How does a small protein grip a surface crowded with arginine and lysine? This site on a DUF3052 domain-containing protein from Croceimicrobium spreads many positive charges across strands, loops and helices, with hydrophobic residues scattered among them. Each basic side chain offers both a charged tip to pair with and a hydrocarbon stem to lie against.

Target sequence: MDSALLKKMSYKGESPLLLANVPDTLLDTFKDWIEESVAQDHDSALNFAFIFVQKQEDLNQWIDKLCPLMEGDAPLWFAYPKKSSKRFKSEITRDSGWNHIGQYNMEPVRQIAIDEDWSALRFRKLEYIKKLTRRDSMRLSPKK

Starting design, a 64-residue minibinder: QYYYYYPYYWLYGYQAYEFLEENEDIKSKEELKKLFLKMYKEYGLEGDPEIALKYFEEILDEIQ

Backbone model:
Amino acid sequence: MDSALLKKMSYKGESPLLLANVPDTLLDTFKDWIEESVAQDHDSALNFAFIFVQKQEDLNQWIDKLCPLMEGDAPLWFAYPKKSSKRFKSEITRDSGWNHIGQYNMEPVRQIAIDEDWSALRFRKLEYIKKLTRRDSMRLSPKK
Amino acid sequence: QYYYYYPYYWLYGYQAYEFLEENEDIKSKEELKKLFLKMYKEYGLEGDPEIALKYFEEILDEIQ
């Protein structure tokens, strides 16, 4: 895999890794992770996860499955179609569709482009996010 | 203040702090702003880079 992409995604060789729903146009890009990934019905701790989503109901199901399995500060990534994509359309955007993850005390902390059609957001548990408390009005997770 | 007008301003704030941690050895505000815009392009961030730069400048002013 491209070393610049691995760095942007904070991948440091973590295992177990779960990768799901990779679009056909990105199969070569993510070939190593596709081969390494545990099965989608994996039900124990994960140290890295990366899921492509287009539909709100699919995103919410993956949130419910993955958030309880993420060990410690493990990277949790969701890829979604860019607004500019001509191939993929979704109601999920950088700014919308993510409210469901807030119940797991997680917030978006990084955005990257995967390619011309896809962006991705990393989520972290609030306990690992030290610098964002003074801007609580926009957070997804419940306030105290 | 202006952060309250934009969805997910938390994201801009957090990425700005990560960028500052990775570039602690750079002392010039102007140099940091140029590097931040370069990072914005390199990561392919969505949205208006002028808005993102405004948040970054506010963070720089806070730590001065």

All structures here are computed, and effects on binding are judged from those models rather than measured. Mutations always refer to the binder, and each variant is built on and compared with the current lead, the best design so far.

## Position 54

How is the thermodynamic favourability of binding affected by p.Lys54Glu?

Prediction: It is essentially unaffected. Neither lysine nor glutamate keeps a steady contact with the target from this spot in helix 3, which probably explains why reversing the charge matters so little. The starting design remains the current lead.

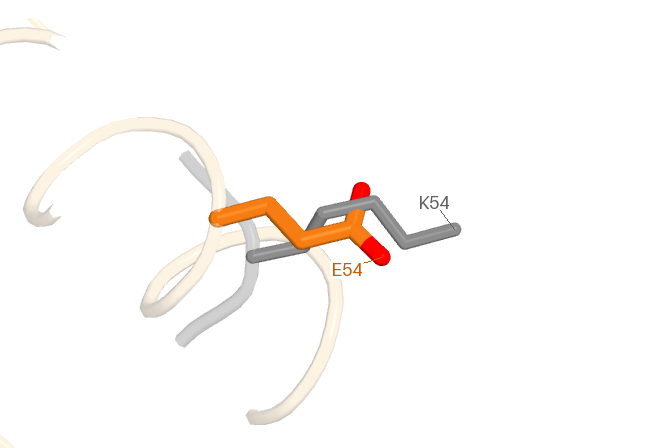
The site of p.Lys54Glu, with the old side chain gray and the new one orange; target residues, blue in the close-ups, are too distant to appear here. Only one of the repeated predictions is pictured each time, with dashes for its possible hydrogen bonds; the text follows the consensus of the predictions, so the two can differ.

## Positions 6 and 18

Does p.Tyr6Glu/p.Glu18Phe improve complementarity at the interface?

Prediction: Yes, modelled binding improves, and this variant becomes the current lead. In helix 1, position 18 trades a salt bridge with target Arg110 for packing against the target's strand residues Val109, Arg110 and Arg124. The binder shifts, and its Glu21 gains a salt bridge with target Arg124. Loop position 6 only grazes target Met138 before and after, so the phenylalanine looks the likelier cause, although the two mutations are not tested separately.

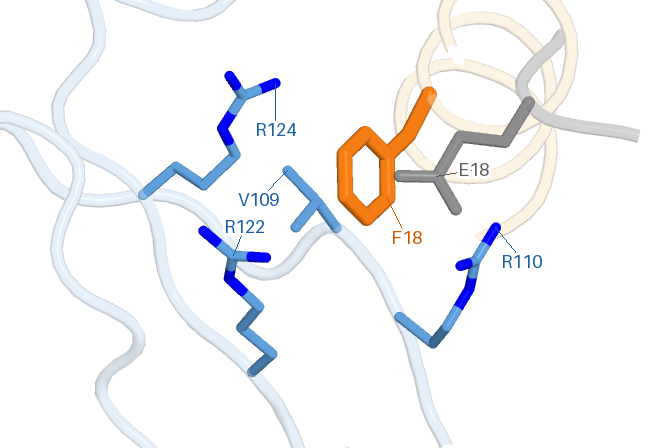
The p.Glu18Phe mutation beside target Val109, Arg110, Arg122 and Arg124.

## Position 15

Could you say whether the binder attaches better after p.Gln15Met?

Prediction: No, it is expected to attach far less well. Binder Gln15, in helix 1, rests against target Val109 and Arg110 and hydrogen-bonds to the backbone of target Gln111. With methionine, no reliable binding arrangement emerges. Methionine is similar in size but lacks the amide, suggesting that the hydrogen bond helps position the helix.

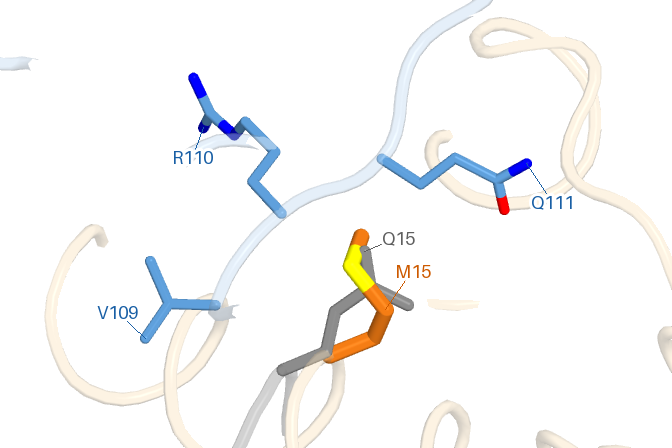
The p.Gln15Met mutation with target Val109, Arg110 and Gln111.

## Aspartate at position 43

Is p.Tyr43Asp harmful or helpful to the complex?

Prediction: Very harmful. Binder Tyr43, in helix 2, lies against target Lys8, Arg110 and Ile112. Aspartate keeps the backbone hydrogen bond to target Ala113 and forms a salt bridge with target Arg110, but the packing disappears and the binder shifts. The new charge pair apparently cannot replace the ring's broad surface.

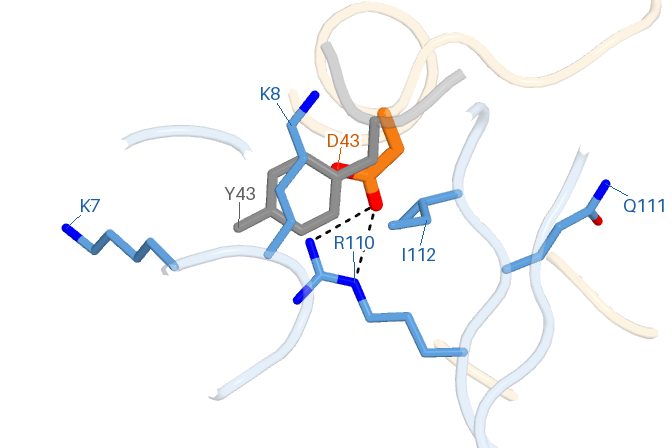
The p.Tyr43Asp mutation near target Lys8, Arg110 and Ile112.

## Methionine at position 43

What happens to binding when the binder carries p.Tyr43Met?

Prediction: Binding probably deteriorates sharply. The binder can no longer be placed with confidence, so the new contacts are unknown. Hydrophobicity alone seems insufficient: a flexible methionine may not cover target Lys8, Arg110 and Ile112 as a flat, rigid tyrosine does.

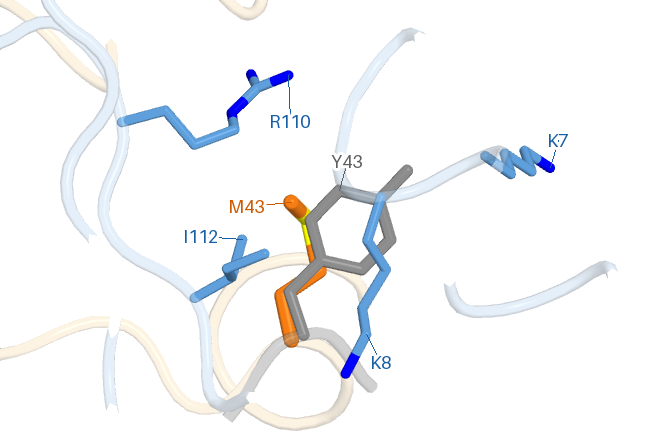
The p.Tyr43Met variant laid onto the earlier design's pose, with target Lys7, Lys8, Arg110 and Ile112.

## Position 13

How does p.Gly13Val affect the thermodynamic favourability of binding?

Prediction: It goes up, and the mutation joins the current lead. Glycine barely reaches target Thr133 and valine has no steady target partner, so direct contact does not explain the gain. Elsewhere, binder Leu11 now meets target Leu121, and binder Phe18 meets target Arg122. Replacing a flexible glycine may steady helix 1 or adjust its seating.

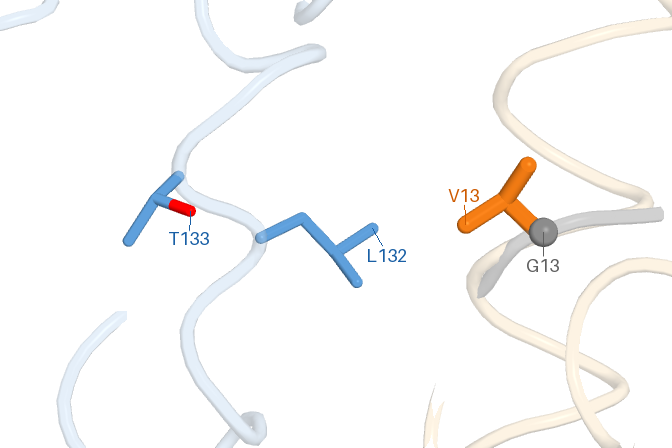
The p.Gly13Val mutation near target Leu132 and Thr133.

## Positions 15 and 22

Does p.Gln15Met/p.Glu22Tyr make the interface more complementary?

Prediction: No, computed binding worsens greatly. The mutations remove the amide that bonds to the backbone of target Gln111 and the carboxylate that pairs with target Arg110, and no dependable pose is found. Since p.Gln15Met alone does similar damage in an earlier lead, the effect of tyrosine at position 22 remains unknown.

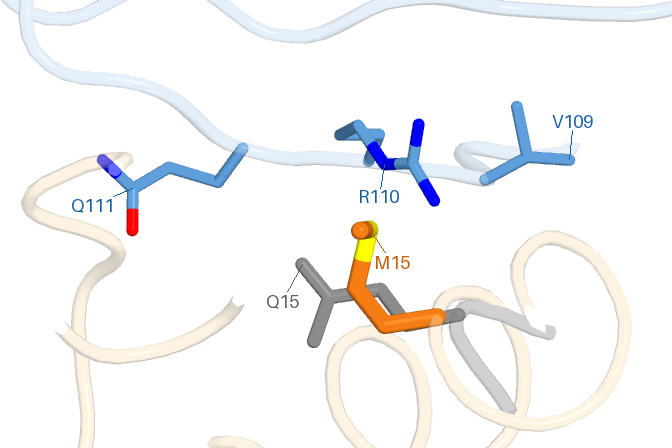
The p.Gln15Met mutation, with the variant laid onto the earlier design's pose beside target Val109, Arg110 and Gln111.

## Position 18

After p.Phe18Asp, does the binder attach better than before?

Prediction: No, its modelled attachment is much poorer. Binder Phe18 spans target Val109, Arg110, Arg122 and Arg124, whereas aspartate offers only a salt bridge with target Arg110. Despite its positive charge, this patch seems to prefer a ring that can cover the valine and lie along the arginines.

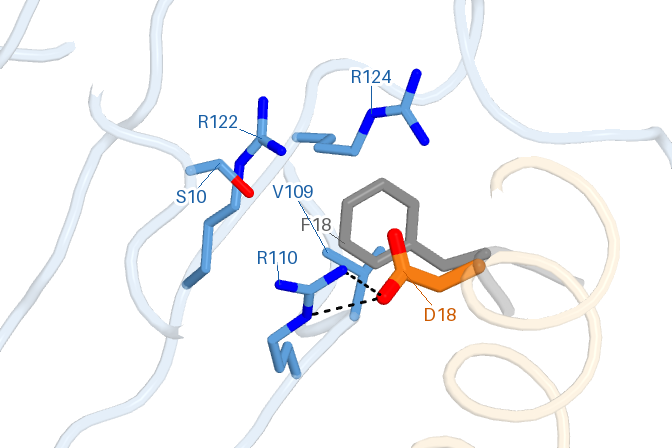
The p.Phe18Asp mutation among target Val109, Arg110, Arg122 and Arg124.

## Positions 17 and 21

Does p.Tyr17Arg/p.Glu21Ala help or harm the complex?

Prediction: It harms it severely. In the current lead, binder Tyr17 brushes target Lys130 and binder Glu21 pairs with target Arg124; the variant has no trustworthy pose. Adding a positive charge near a lysine and removing a salt bridge could both hurt, but this pair of helix 1 mutations cannot separate the two effects.

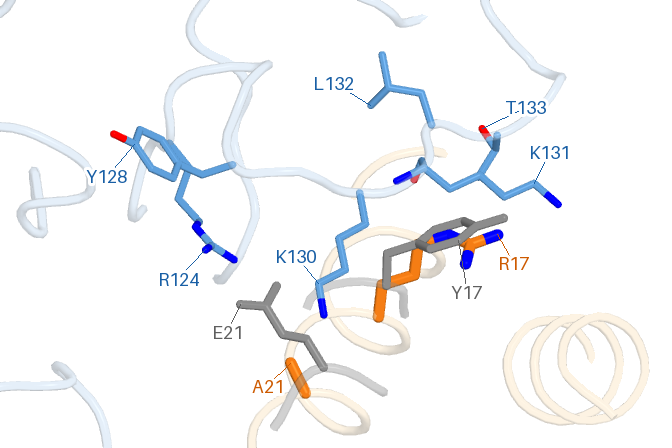
The p.Tyr17Arg/p.Glu21Ala mutations near target Arg124, Tyr128, Lys130 and Leu132.

## Position 21

What becomes of binding with p.Glu21Ile?

Prediction: It probably deteriorates greatly. Binder Glu21 sits near the like charge of target Asp73 but also forms a salt bridge with target Arg124. Isoleucine removes the charge, and the binder's placement becomes uncertain. The attraction to arginine plausibly outweighs the nearby repulsion, a reading that also fits the variant with alanine here.

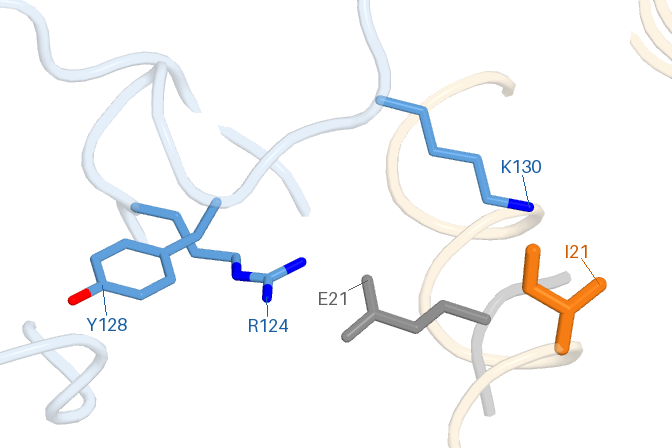
The p.Glu21Ile variant laid onto the earlier design's pose, with target Arg124, Tyr128 and Lys130.

## Position 22

How is the favourability of binding affected by p.Glu22Gln?

Prediction: It goes down steeply. Glutamine still reaches target Arg110 from helix 1, but through a hydrogen bond instead of a salt bridge. Because the two side chains are nearly the same shape, the negative charge is probably what counts.

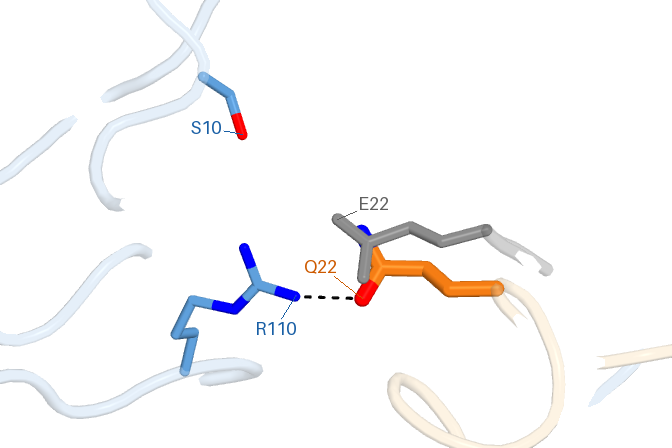
The p.Glu22Gln mutation with target Ser10 and Arg110.

## Serine at position 39

Does p.Met39Ser improve the fit with the target?

Prediction: No, modelled binding is far worse. Binder Met39, in helix 2, only skims target Arg110, and serine makes no lasting contact. Hydrogen bonds from the backbone of binder Gly44 to target Gln111 and from binder Glu46 to target Tyr80 disappear. A long side chain may support this part of the binder, but its direct contacts do not explain so large a loss.

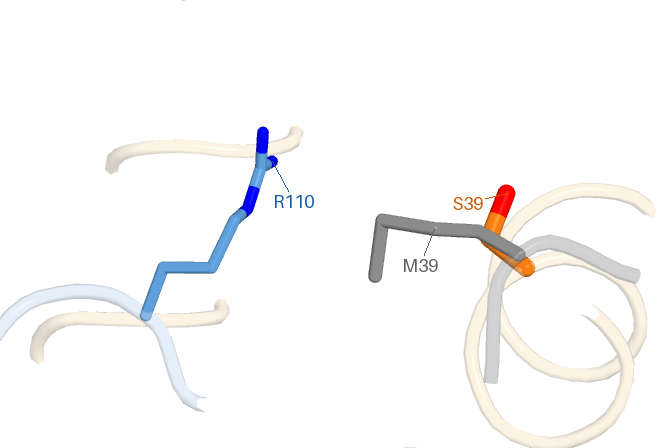
The p.Met39Ser mutation beside target Arg110.

## Position 17

Could you say whether p.Tyr17Leu makes the binder attach better?

Prediction: Yes, it is expected to attach better, and this variant becomes the current lead. Where tyrosine hardly meets target Lys130, leucine settles against both Lys130 and Leu132 in that target loop. Its compact, branched side chain seems to suit the lysine stem and neighbouring leucine. Binder Tyr4 also gains contact with target Met138, and binder Tyr12 hydrogen-bonds to target Arg94.

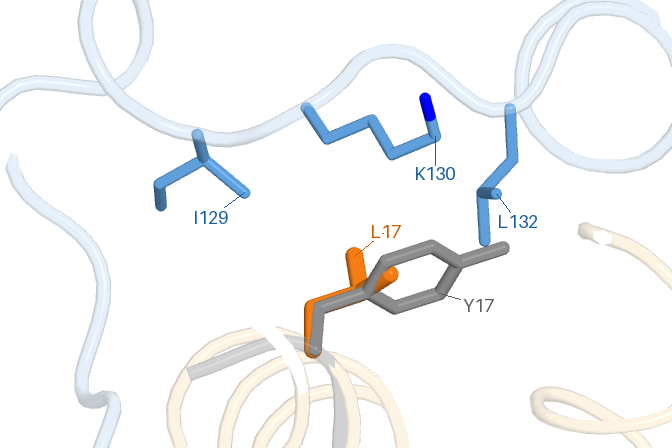
The p.Tyr17Leu mutation with target Ile129, Lys130 and Leu132.

## Glutamine at position 39

Is p.Met39Gln harmful or helpful to the complex?

Prediction: Neither; it is roughly neutral and is not carried forward. Glutamine adds a hydrogen bond to target Arg110, while the contacts just gained by binder Tyr4 and Tyr12 lapse. Set beside the serine result, this suggests that length matters more than hydrophobicity at position 39.

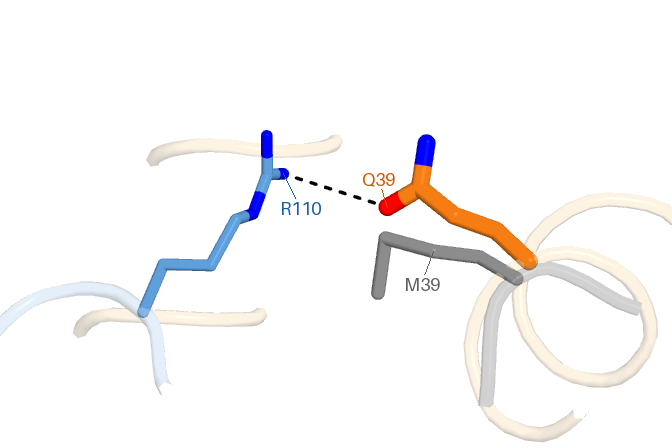
The p.Met39Gln mutation beside target Arg110.

## Positions 14 and 17

What happens to binding when the binder carries p.Tyr14Phe/p.Leu17Tyr?

Prediction: Binding probably deteriorates. In helix 1, Phe14 keeps tyrosine's contacts with target Glu107, Val109 and Ile129 and adds target Leu126. Binder Tyr17 touches target Leu132 but gives up the packing against target Lys130. Undoing the favourable leucine could account for the decline, so the role of the hydroxyl at position 14 stays unresolved.

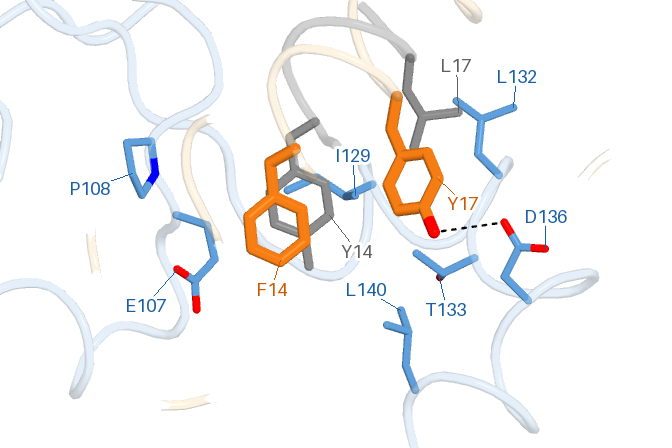
The p.Tyr14Phe/p.Leu17Tyr mutations near target Glu107, Pro108, Ile129 and Leu132.

## Position 10

How does the thermodynamic favourability of binding respond to p.Trp10Arg?

Prediction: It falls a long way. Binder Trp10, in helix 1, lies against target Arg135 and Arg139, as suits an electron-rich ring. Arginine retains only the contact with target Arg135 and brings like charges together. The binder shifts, and its Tyr9 loses a hydrogen bond to that same residue. Repulsion and lost aromatic surface probably both contribute.

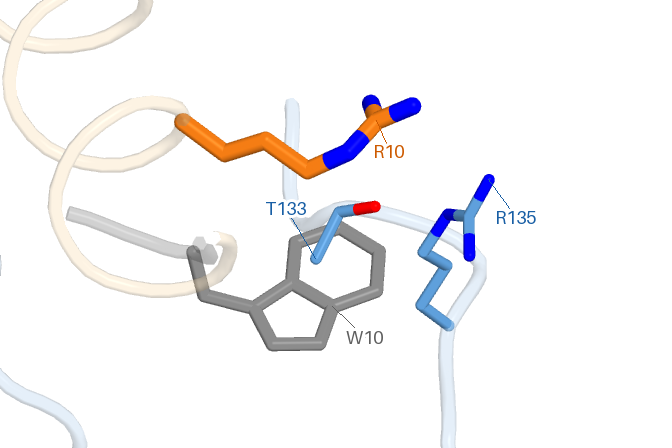
The p.Trp10Arg mutation, with the old binder laid onto the new pose near target Thr133 and Arg135.

## Position 45

Does p.Leu45Ala improve complementarity with the target?

Prediction: No, computed binding is about unchanged, and the current lead keeps leucine. This loop residue packs against target Gln111, which alanine scarcely reaches, while binder Glu46 gains a hydrogen bond to that glutamine. The hydrogen bonds lost with p.Met39Ser vanish here too, so their loss alone is unlikely to explain that earlier result.

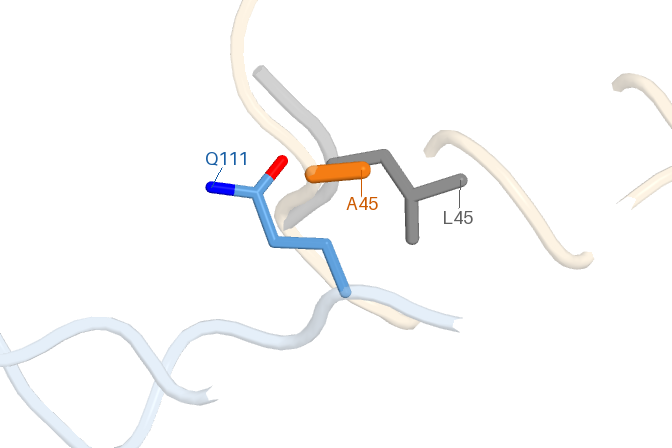
The p.Leu45Ala mutation beside target Gln111.

## Position 43 revisited

With Val13 and Leu17 now in the binder, does it attach better after p.Tyr43Asp?

Prediction: No, it is again expected to attach far less well. Tyrosine's packing against target Lys8 and Ile112 and its backbone hydrogen bond with target Ala113 give way to a faint touch on that alanine. A large loss in two backgrounds strengthens the case for the ring.

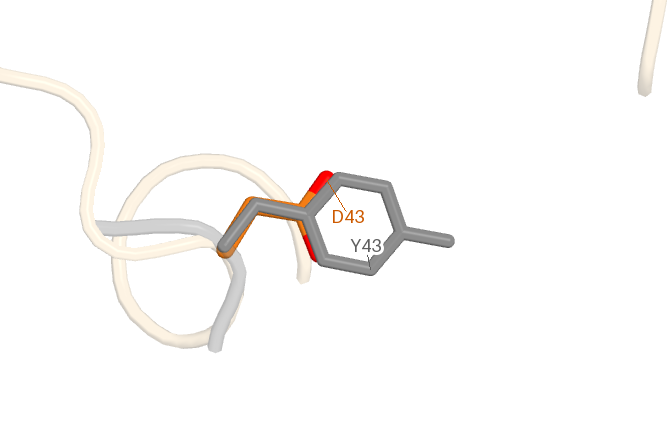
The p.Tyr43Asp mutation, with the old binder laid onto the new pose and no target residue near enough to draw.

## What does this target want from a binder?

The best design carries p.Tyr6Glu/p.Gly13Val/p.Tyr17Leu/p.Glu18Phe and is predicted to bind far better than the starting design.

Final sequence: QYYYYEPYYWLYVYQALFFLEENEDIKSKEELKKLFLKMYKEYGLEGDPEIALKYFEEILDEIQ

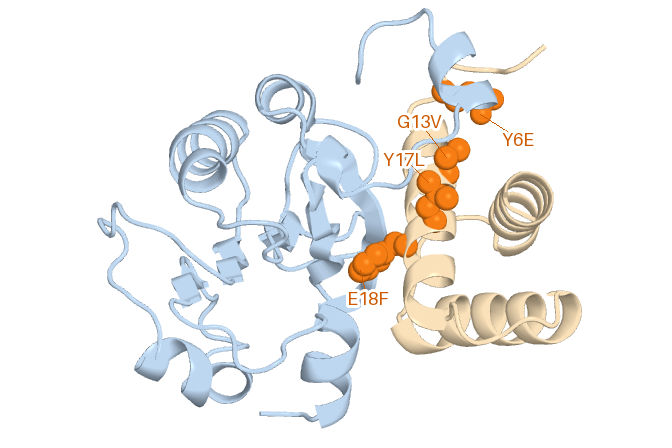
The whole final complex, with the target pale blue, the binder pale orange and the side chains that differ from the start as orange spheres.

The predictions favour aromatic rings laid against the target's basic side chains: binder Trp10 on target Arg135 and Arg139, binder Phe18 on target Val109 and the surrounding arginines, and binder Tyr43 on target Lys8 and Ile112. They favour negative charge at particular places, with binder Glu21 and Glu22 pairing with target Arg124 and Arg110 respectively, and an amide at binder position 15 to bond with the target's backbone.

The models also prefer leucine to tyrosine at binder position 17, valine to glycine at 13, and a long side chain at 39, while positions 45 and 54 tolerate the mutations tried. They argue against neutralising the glutamates at 21 and 22, placing a positive charge at 10, or swapping the rings at 18 and 43 for aspartate, even when the swap creates a salt bridge.